The target is a bacterial gamma-butyrobetaine hydroxylase-like N-terminal domain-containing protein.

Target sequence: MKITTISIFMSDLAIAWDDQTSGVIELKKLRKLCPCAFCSGEKDVFGNVYKGKRTLSENSYRLLRFEKVGLYGIRLFWADGHHDGIYTYEMLKSLTENEN

Starting nanobody, numbered sequentially along the chain: EVQLVESGGRLVRTGGSLRLSCAASGSVSDITIMGWFRQAPGKEREVVALIVVIFGTIWHADFVKGRFTISRDNAKNTVYLQMNSLKPEDTAVYYCAAHVGGSQPTYWGQGTQVTVSS

Folding the sequences together gives this model.
Amino acid sequence: MKITTISIFMSDLAIAWDDQTSGVIELKKLRKLCPCAFCSGEKDVFGNVYKGKRTLSENSYRLLRFEKVGLYGIRLFWADGHHDGIYTYEMLKSLTENEN
Amino acid sequence: EVQLVESGGRLVRTGGSLRLSCAASGSVSDITIMGWFRQAPGKEREVVALIVVIFGTIWHADFVKGRFTISRDNAKNTVYLQMNSLKPEDTAVYYCAAHVGGSQPTYWGQGTQVTVSS
Repeated sequence: MKITTISIFMSDLAIAWDDQTSGVIELKKLRKLCPCAFCSGEKDVFGNVYKGKRTLSENSYRLLRFEKVGLYGIRLFWADGHHDGIYTYEMLKSLTENEN
Repeated sequence: EVQLVESGGRLVRTGGSLRLSCAASGSVSDITIMGWFRQAPGKEREVVALIVVIFGTIWHADFVKGRFTISRDNAKNTVYLQMNSLKPEDTAVYYCAAHVGGSQPTYWGQGTQVTVSS
């Protein structure tokens, strides 16, 4: 399963796959489900999204860009500087299917 | 650059139908996705429907499924939104949008007002 198009809209990520399916995922949902080790555990200064980002403003949910990682996922770069999460294509497809 | 011009918004009664059009011009060969968004007074702009240009794959938000249909005329770089069974809650400014993929900015039209009266 490959992604043919990824488009960053104001508050949504639109994805199309090579099986001609497509879906839309809210950026807030993607940030809340960030799979990185730092977001899933307690950490201090580095990766300290939990404490210093408790008020999590618009920048925490604003997506600047993405980079492909291997053949299986993408890394998301957020405006608050967070970029530790690698989202697999399987995770992304699951999230778009649940949005139906 | 891409320029988008919407048309077709007007006042209709509940249960009525309306077709919106959006003509794209400029660097249209770069467009990968086109679609419709709407913004009701006091609300955030929300996605209504999208079409992936290369495959014609469509996506509709749940709140419009079965009532609205997006389509595209490839030869004219024009997308349409057929709106049926209109409800007062569909009242909004409808915006055409186009994206060229990746982290590029979204191109927006100026919007067309749709008002559904009870």

All structures and binding changes here are computed predictions, not measurements.

## Step 1: G102

Q: Compared with the starting baseline, does G to A at binder position 102 improve predicted binding?

A: No, it declines sharply. This CDR3 glycine makes a backbone hydrogen bond with target I6, and with alanine no reliable complex emerges. The loop may need glycine's flexibility or small size. The baseline stays.

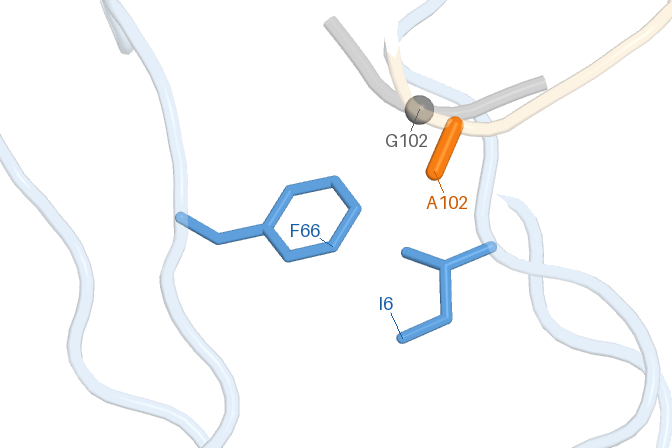
G to A at position 102 near target I6 and F66, with the old side chain gray, the new one orange and target residues blue. Here and below, any dashes link polar atoms that lie close in one sampled model; the text goes by what most predictions agree on, which may be fewer bonds.

## Step 2: W59

Q: How does W to V at binder position 59 affect the modelled bound state?

A: It is greatly destabilised. The CDR2 tryptophan rests against target V24, whereas the valine variant cannot be placed with confidence. A short, branched side chain probably cannot replace the broad ring. W59 stays.

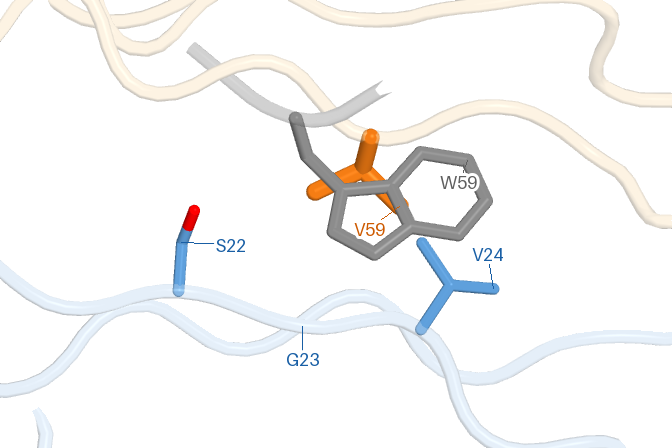
W to V at position 59, with target S22, G23 and V24.

## Step 3: A97

Q: Does A to F at binder position 97 make a weaker predicted binder?

A: Yes, far weaker. Alanine, at the base of CDR3, only grazes target F9, and phenylalanine leaves no dependable binding arrangement. There may be no room for another ring. The mutation is dropped.

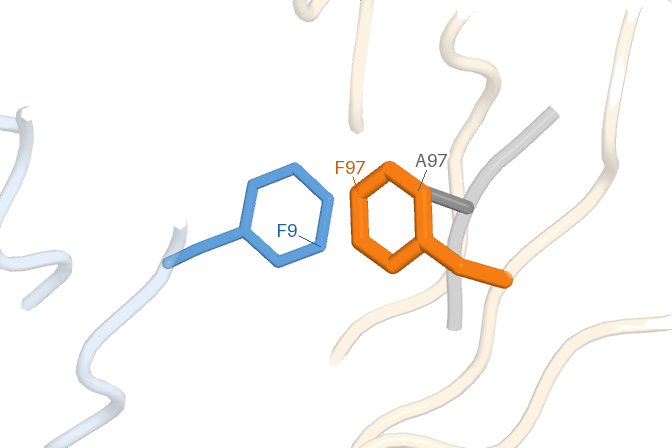
A to F at position 97, with target F9.

## Step 4: T106

Q: Up, down or flat: predicted binding after T to A at binder position 106?

A: Up. Both residues pack against target F9 from CDR3, but with alanine, binder A97 and W108 join in, and binder E44 gains a salt bridge to target K28. Removing threonine's branched, polar group plausibly lets the binder close around the hydrophobic ring. This becomes the baseline.

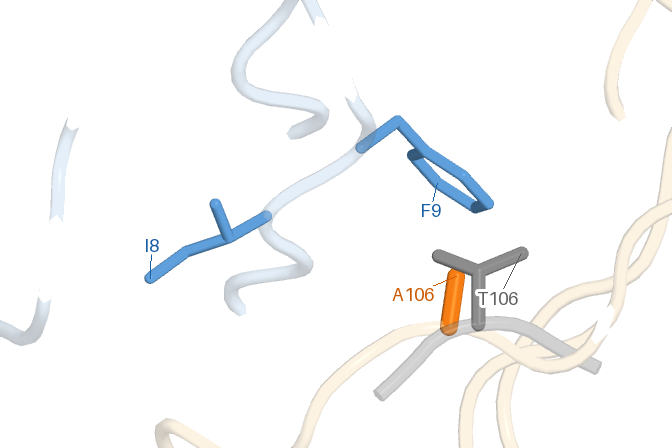
T to A at position 106, with target I8 and F9.

## Step 5: W59

Q: If the baseline acquires W to R at position 59, which way is binding expected to move?

A: Downward. Arginine keeps the contact with target V24 and adds salt bridges to target D12 and E26, but the binder shifts. Its T32 and F37 gain contacts, while its E44, R45 and V52 lose target K28, M10 and A16, respectively. The new charge pairs apparently cannot repay those losses and the missing ring. The baseline stays.

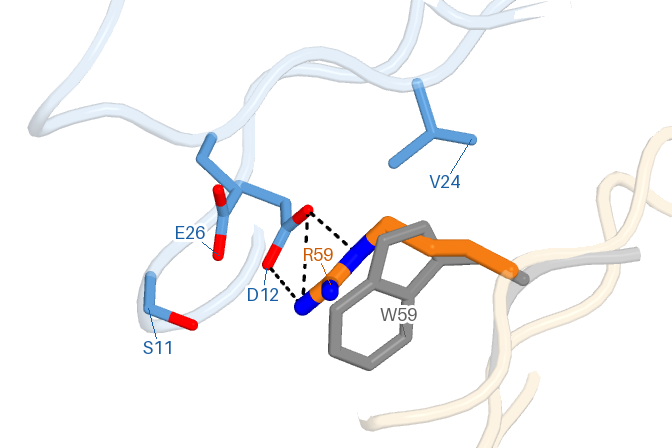
W to R at position 59, with target D12, V24 and E26 and the old binder laid onto the new pose.

## Step 6: G102

Q: With A106 now in the baseline, does G to A at position 102 improve predicted binding?

A: No, it declines. Glycine here only brushes target I6 and F66, while alanine packs against F66. However, binder H99 loses its hydrogen bond to the target I8 backbone, and binder S103 loses its hold on target R65 and F66. Even a methyl group seems to disturb the neighbours. G102 stays.

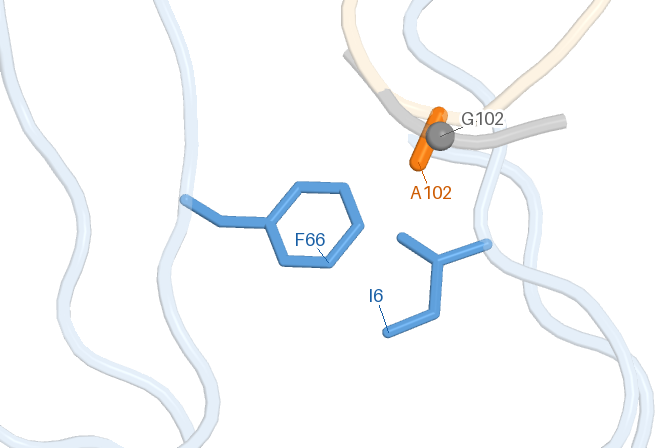
G to A at position 102, with target I6 and F66.

## Step 7: H99

Q: What does H to Y at binder position 99 do to the modelled bound state?

A: It destabilises it severely. This CDR3 histidine lies against target S7 and F9 and hydrogen-bonds to S7 and the I8 backbone. Tyrosine yields no trustworthy complex, perhaps because it is too long for the site. It is dropped.

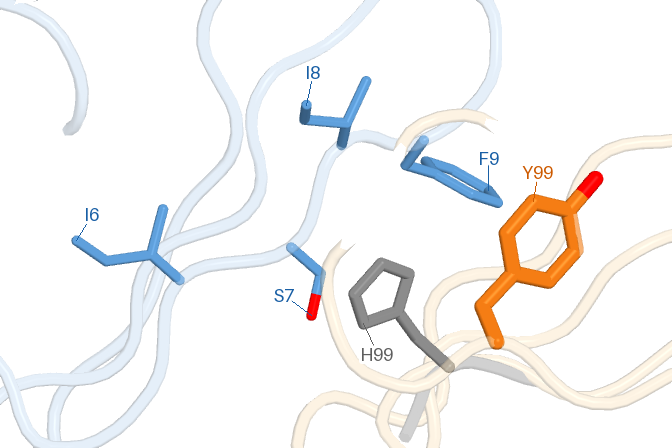
H to Y at position 99, with target I6 through F9.

## Step 8: H99

Q: Is the binder predicted to be weaker with H to N at position 99?

A: Not weaker, just about equivalent. Asparagine loses the hydrogen bond to target S7 but keeps the packing against S7 and F9 and the bond to the I8 backbone. A compact polar side chain seems sufficient. The baseline keeps histidine.

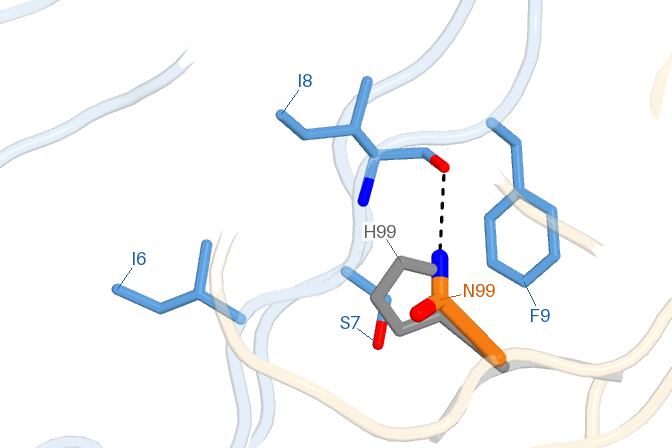
H to N at position 99, with target I6 through F9.

## Step 9: G102

Q: Up, down or flat: computed binding after G to W at binder position 102?

A: Down. Tryptophan packs against target I6, F66 and K68, where glycine makes little contact. Yet, as with alanine, binder S103 loses target R65 and its hydrogen bond to the F66 backbone. Added bulk appears to cost the loop its fit. G102 stays.

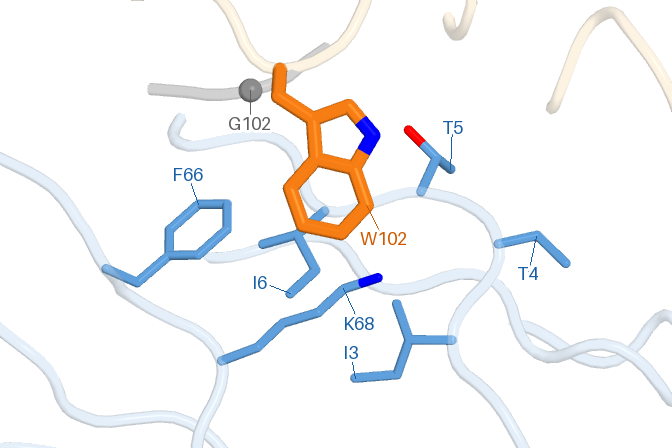
G to W at position 102, with target residues including I6, F66 and K68.

## Step 10: L50

Q: Should the baseline take on L to M at position 50, where would predicted binding go?

A: Downward. In CDR2, methionine keeps leucine's contact with target F9 and also reaches A14, but binder S103 loses its hydrogen bond to the target F66 backbone. Methionine's greater flexibility may be a cost, though the contacts give no clear cause. L50 stays.

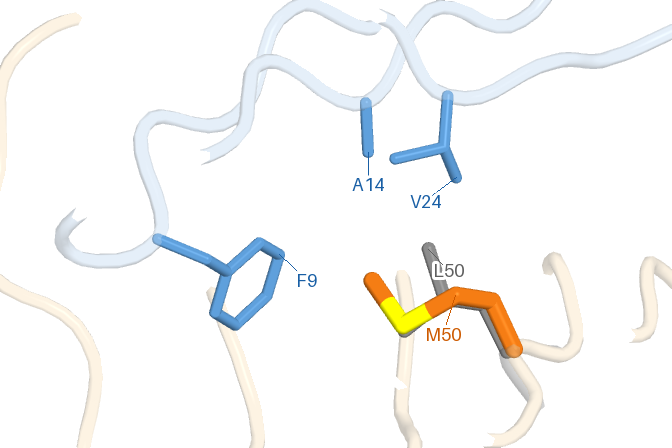
L to M at position 50, with target F9, A14 and V24.

## Step 11: W59

Q: Does W to L at binder position 59 improve on the baseline's predicted binding?

A: No, it declines. Leucine touches target S22 and G23 instead of V24. Hydrophobicity alone seems insufficient without tryptophan's reach and flat surface. The mutation is dropped.

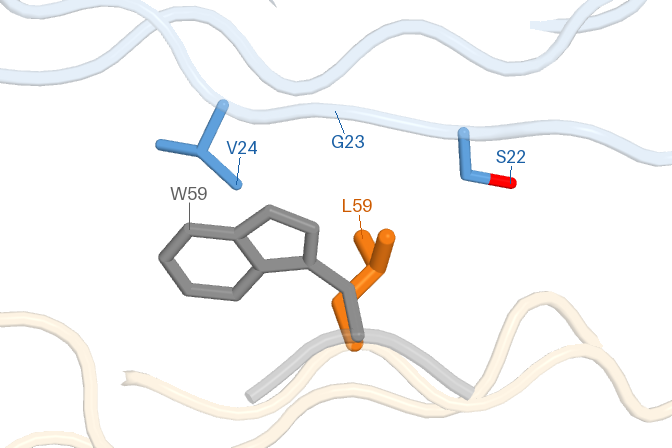
W to L at position 59, with target S22, G23 and V24.

## Step 12: F55

Q: How would you characterise the impact of F to R at binder position 55 on the modelled bound state?

A: It is strongly destabilised. The CDR2 phenylalanine lies against target T4 and Q20, and arginine gives no reliable placement. Although both partners are polar, their carbon atoms may suit a ring better than a flexible, charged chain. F55 stays.

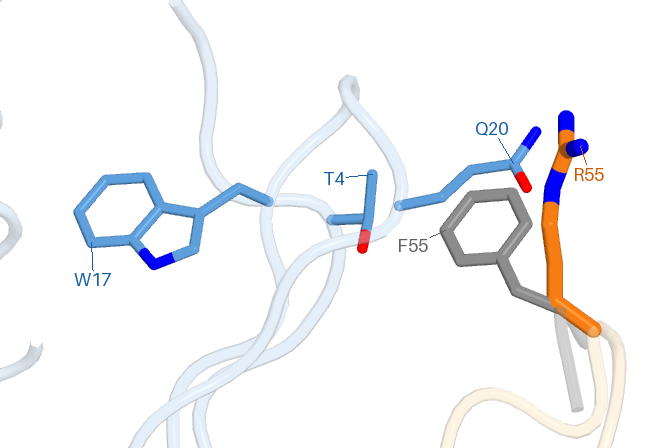
F to R at position 55, with target T4, W17 and Q20 and the variant laid onto the earlier pose.

## Step 13: S103

Q: Does S to M at binder position 103 weaken predicted binding?

A: No, it is roughly equivalent. This CDR3 position keeps target R65 and swaps a hydrogen bond to the F66 backbone for packing against that residue, while binder L50 loses target F9. The gains and losses seem to cancel. The baseline keeps serine.

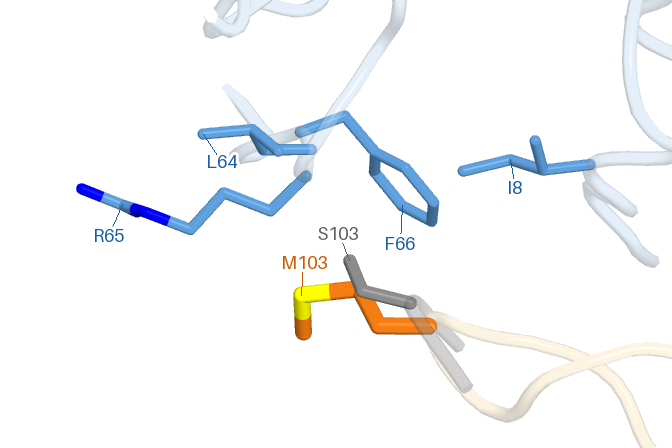
S to M at position 103, with target I8, L64, R65 and F66.

## Step 14: I58

Q: Up, down or flat: predicted binding after I to T at binder position 58?

A: Up. Either side chain at this CDR2 position only skims target S22. The one new feature puts binder D62 near target E99, a pairing of like charges that would normally repel, so the contacts do not explain the gain. T58 joins A106 in the baseline.

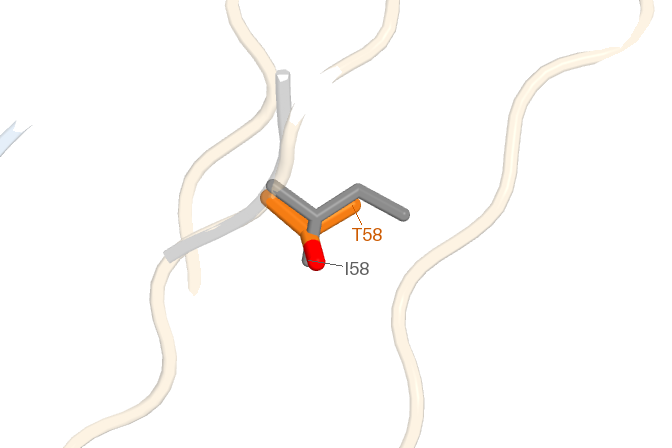
I to T at position 58, with no target residue near enough to draw.

## Step 15: W59

Q: If the baseline acquires W to F at position 59, which way is binding expected to move?

A: Downward. Tryptophan now covers target G23 and V24, while phenylalanine covers only V24. Binder T57 gains packing against target Q20, and binder D62 no longer sits near target E99, but neither change appears to offset the smaller ring. W59 stays.

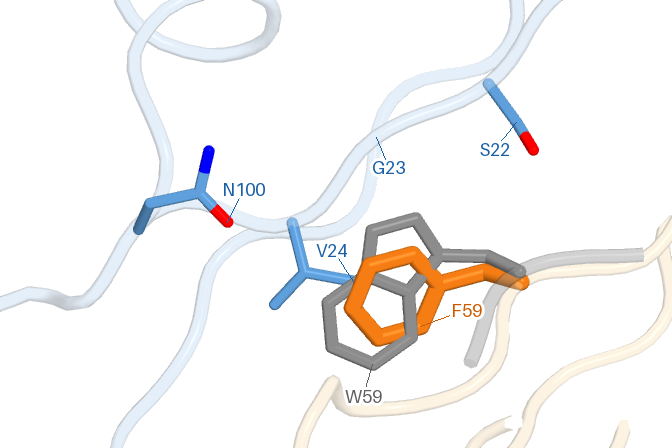
W to F at position 59, with target S22, G23, V24 and N100.

## Step 16: P105

Q: Against the baseline, does P to H at binder position 105 improve predicted binding?

A: Yes, it improves. The CDR3 proline has no steady target contact, whereas histidine packs against target I8 and hydrogen-bonds to the L64 backbone. Binder Q104 gains a backbone-to-backbone hydrogen bond with target I8 and packing against R65.

Elsewhere, binder L50 trades target F9 for V24, binder T32 loses a hydrogen bond to target T5, and binder W59 loses target G23. The benefit may come from histidine's own contacts, from releasing proline's constraint on the loop, or both. H105 enters the baseline.

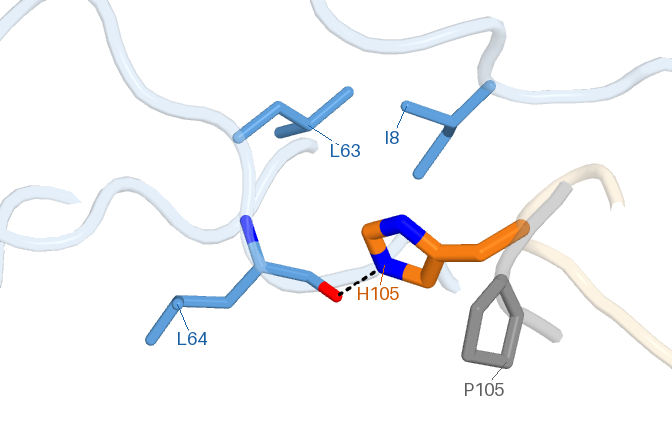
P to H at position 105, with target I8, L63 and L64.

## Step 17: I33

Q: What is the effect of I to M at binder position 33 on the modelled bound state?

A: It is essentially unaltered. In CDR1, methionine keeps target T5 and F9 and adds A14. Binder H99 and Q104 gain hydrogen bonds to target I6 and S7, respectively, and binder L50 returns from target V24 to F9. The extra contacts bring no clear benefit, and I33 stays.

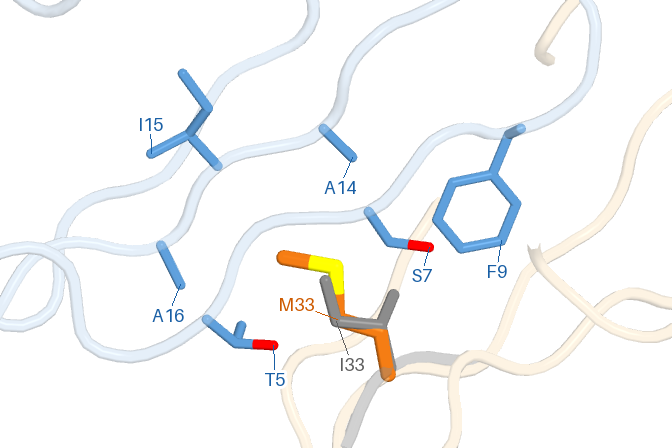
I to M at position 33, with target residues including T5, F9 and A14.

## Step 18: H99

Q: Does H to L at binder position 99 make a weaker predicted binder?

A: Yes, much weaker. Histidine touches target S7 and F9, but leucine keeps only S7, and binder L50 loses target V24. Since the tolerated asparagine keeps target F9, losing that contact, along with polarity, is a plausible cause. H99 stays.

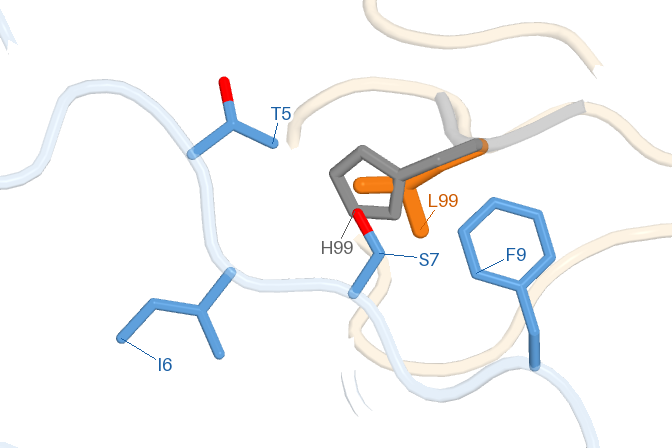
H to L at position 99, with target T5, I6, S7 and F9.

## The resulting design

The best design combines T to A at position 106, I to T at position 58 and P to H at position 105. Its predicted binding is far better than the start's, and its interface is modelled with confidence.

Final sequence: EVQLVESGGRLVRTGGSLRLSCAASGSVSDITIMGWFRQAPGKEREVVALIVVIFGTTWHADFVKGRFTISRDNAKNTVYLQMNSLKPEDTAVYYCAAHVGGSQHAYWGQGTQVTVSS

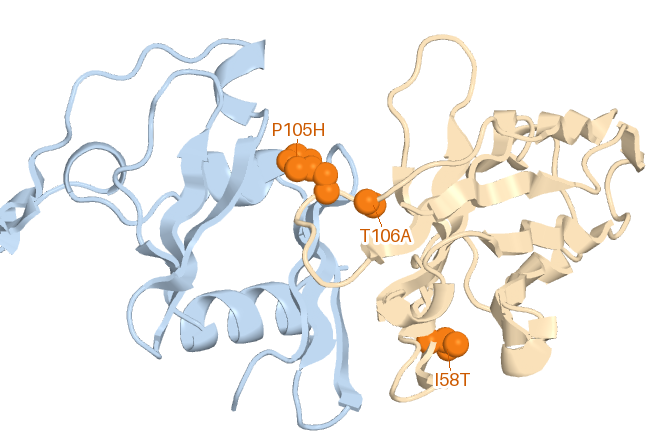
The whole final complex, with the target pale blue, the binder pale orange and side chains that differ from the start as orange spheres.

## What this target wants

The predictions favor a binder that surrounds target F9, here with I33, F37, A97, H99, A106 and W108. Small side chains suit binder positions 97 and 106, and position 99 prefers compact, polar histidine or asparagine. In CDR3, the backbones of Q104 and A106 pair with target I8, histidine outperforms proline at 105, and glycine does best at 102. In CDR2, the predictions favor tryptophan at 59 against target V24, phenylalanine at 55 against target Q20, leucine at 50 and, for unclear reasons, threonine at 58.

They disfavor added bulk at binder positions 97 and 102, tyrosine or leucine at 99, methionine at 50, smaller side chains at 59, and arginine at 55 or 59. A new contact or salt bridge is best judged by what the rest of the interface gives up for it.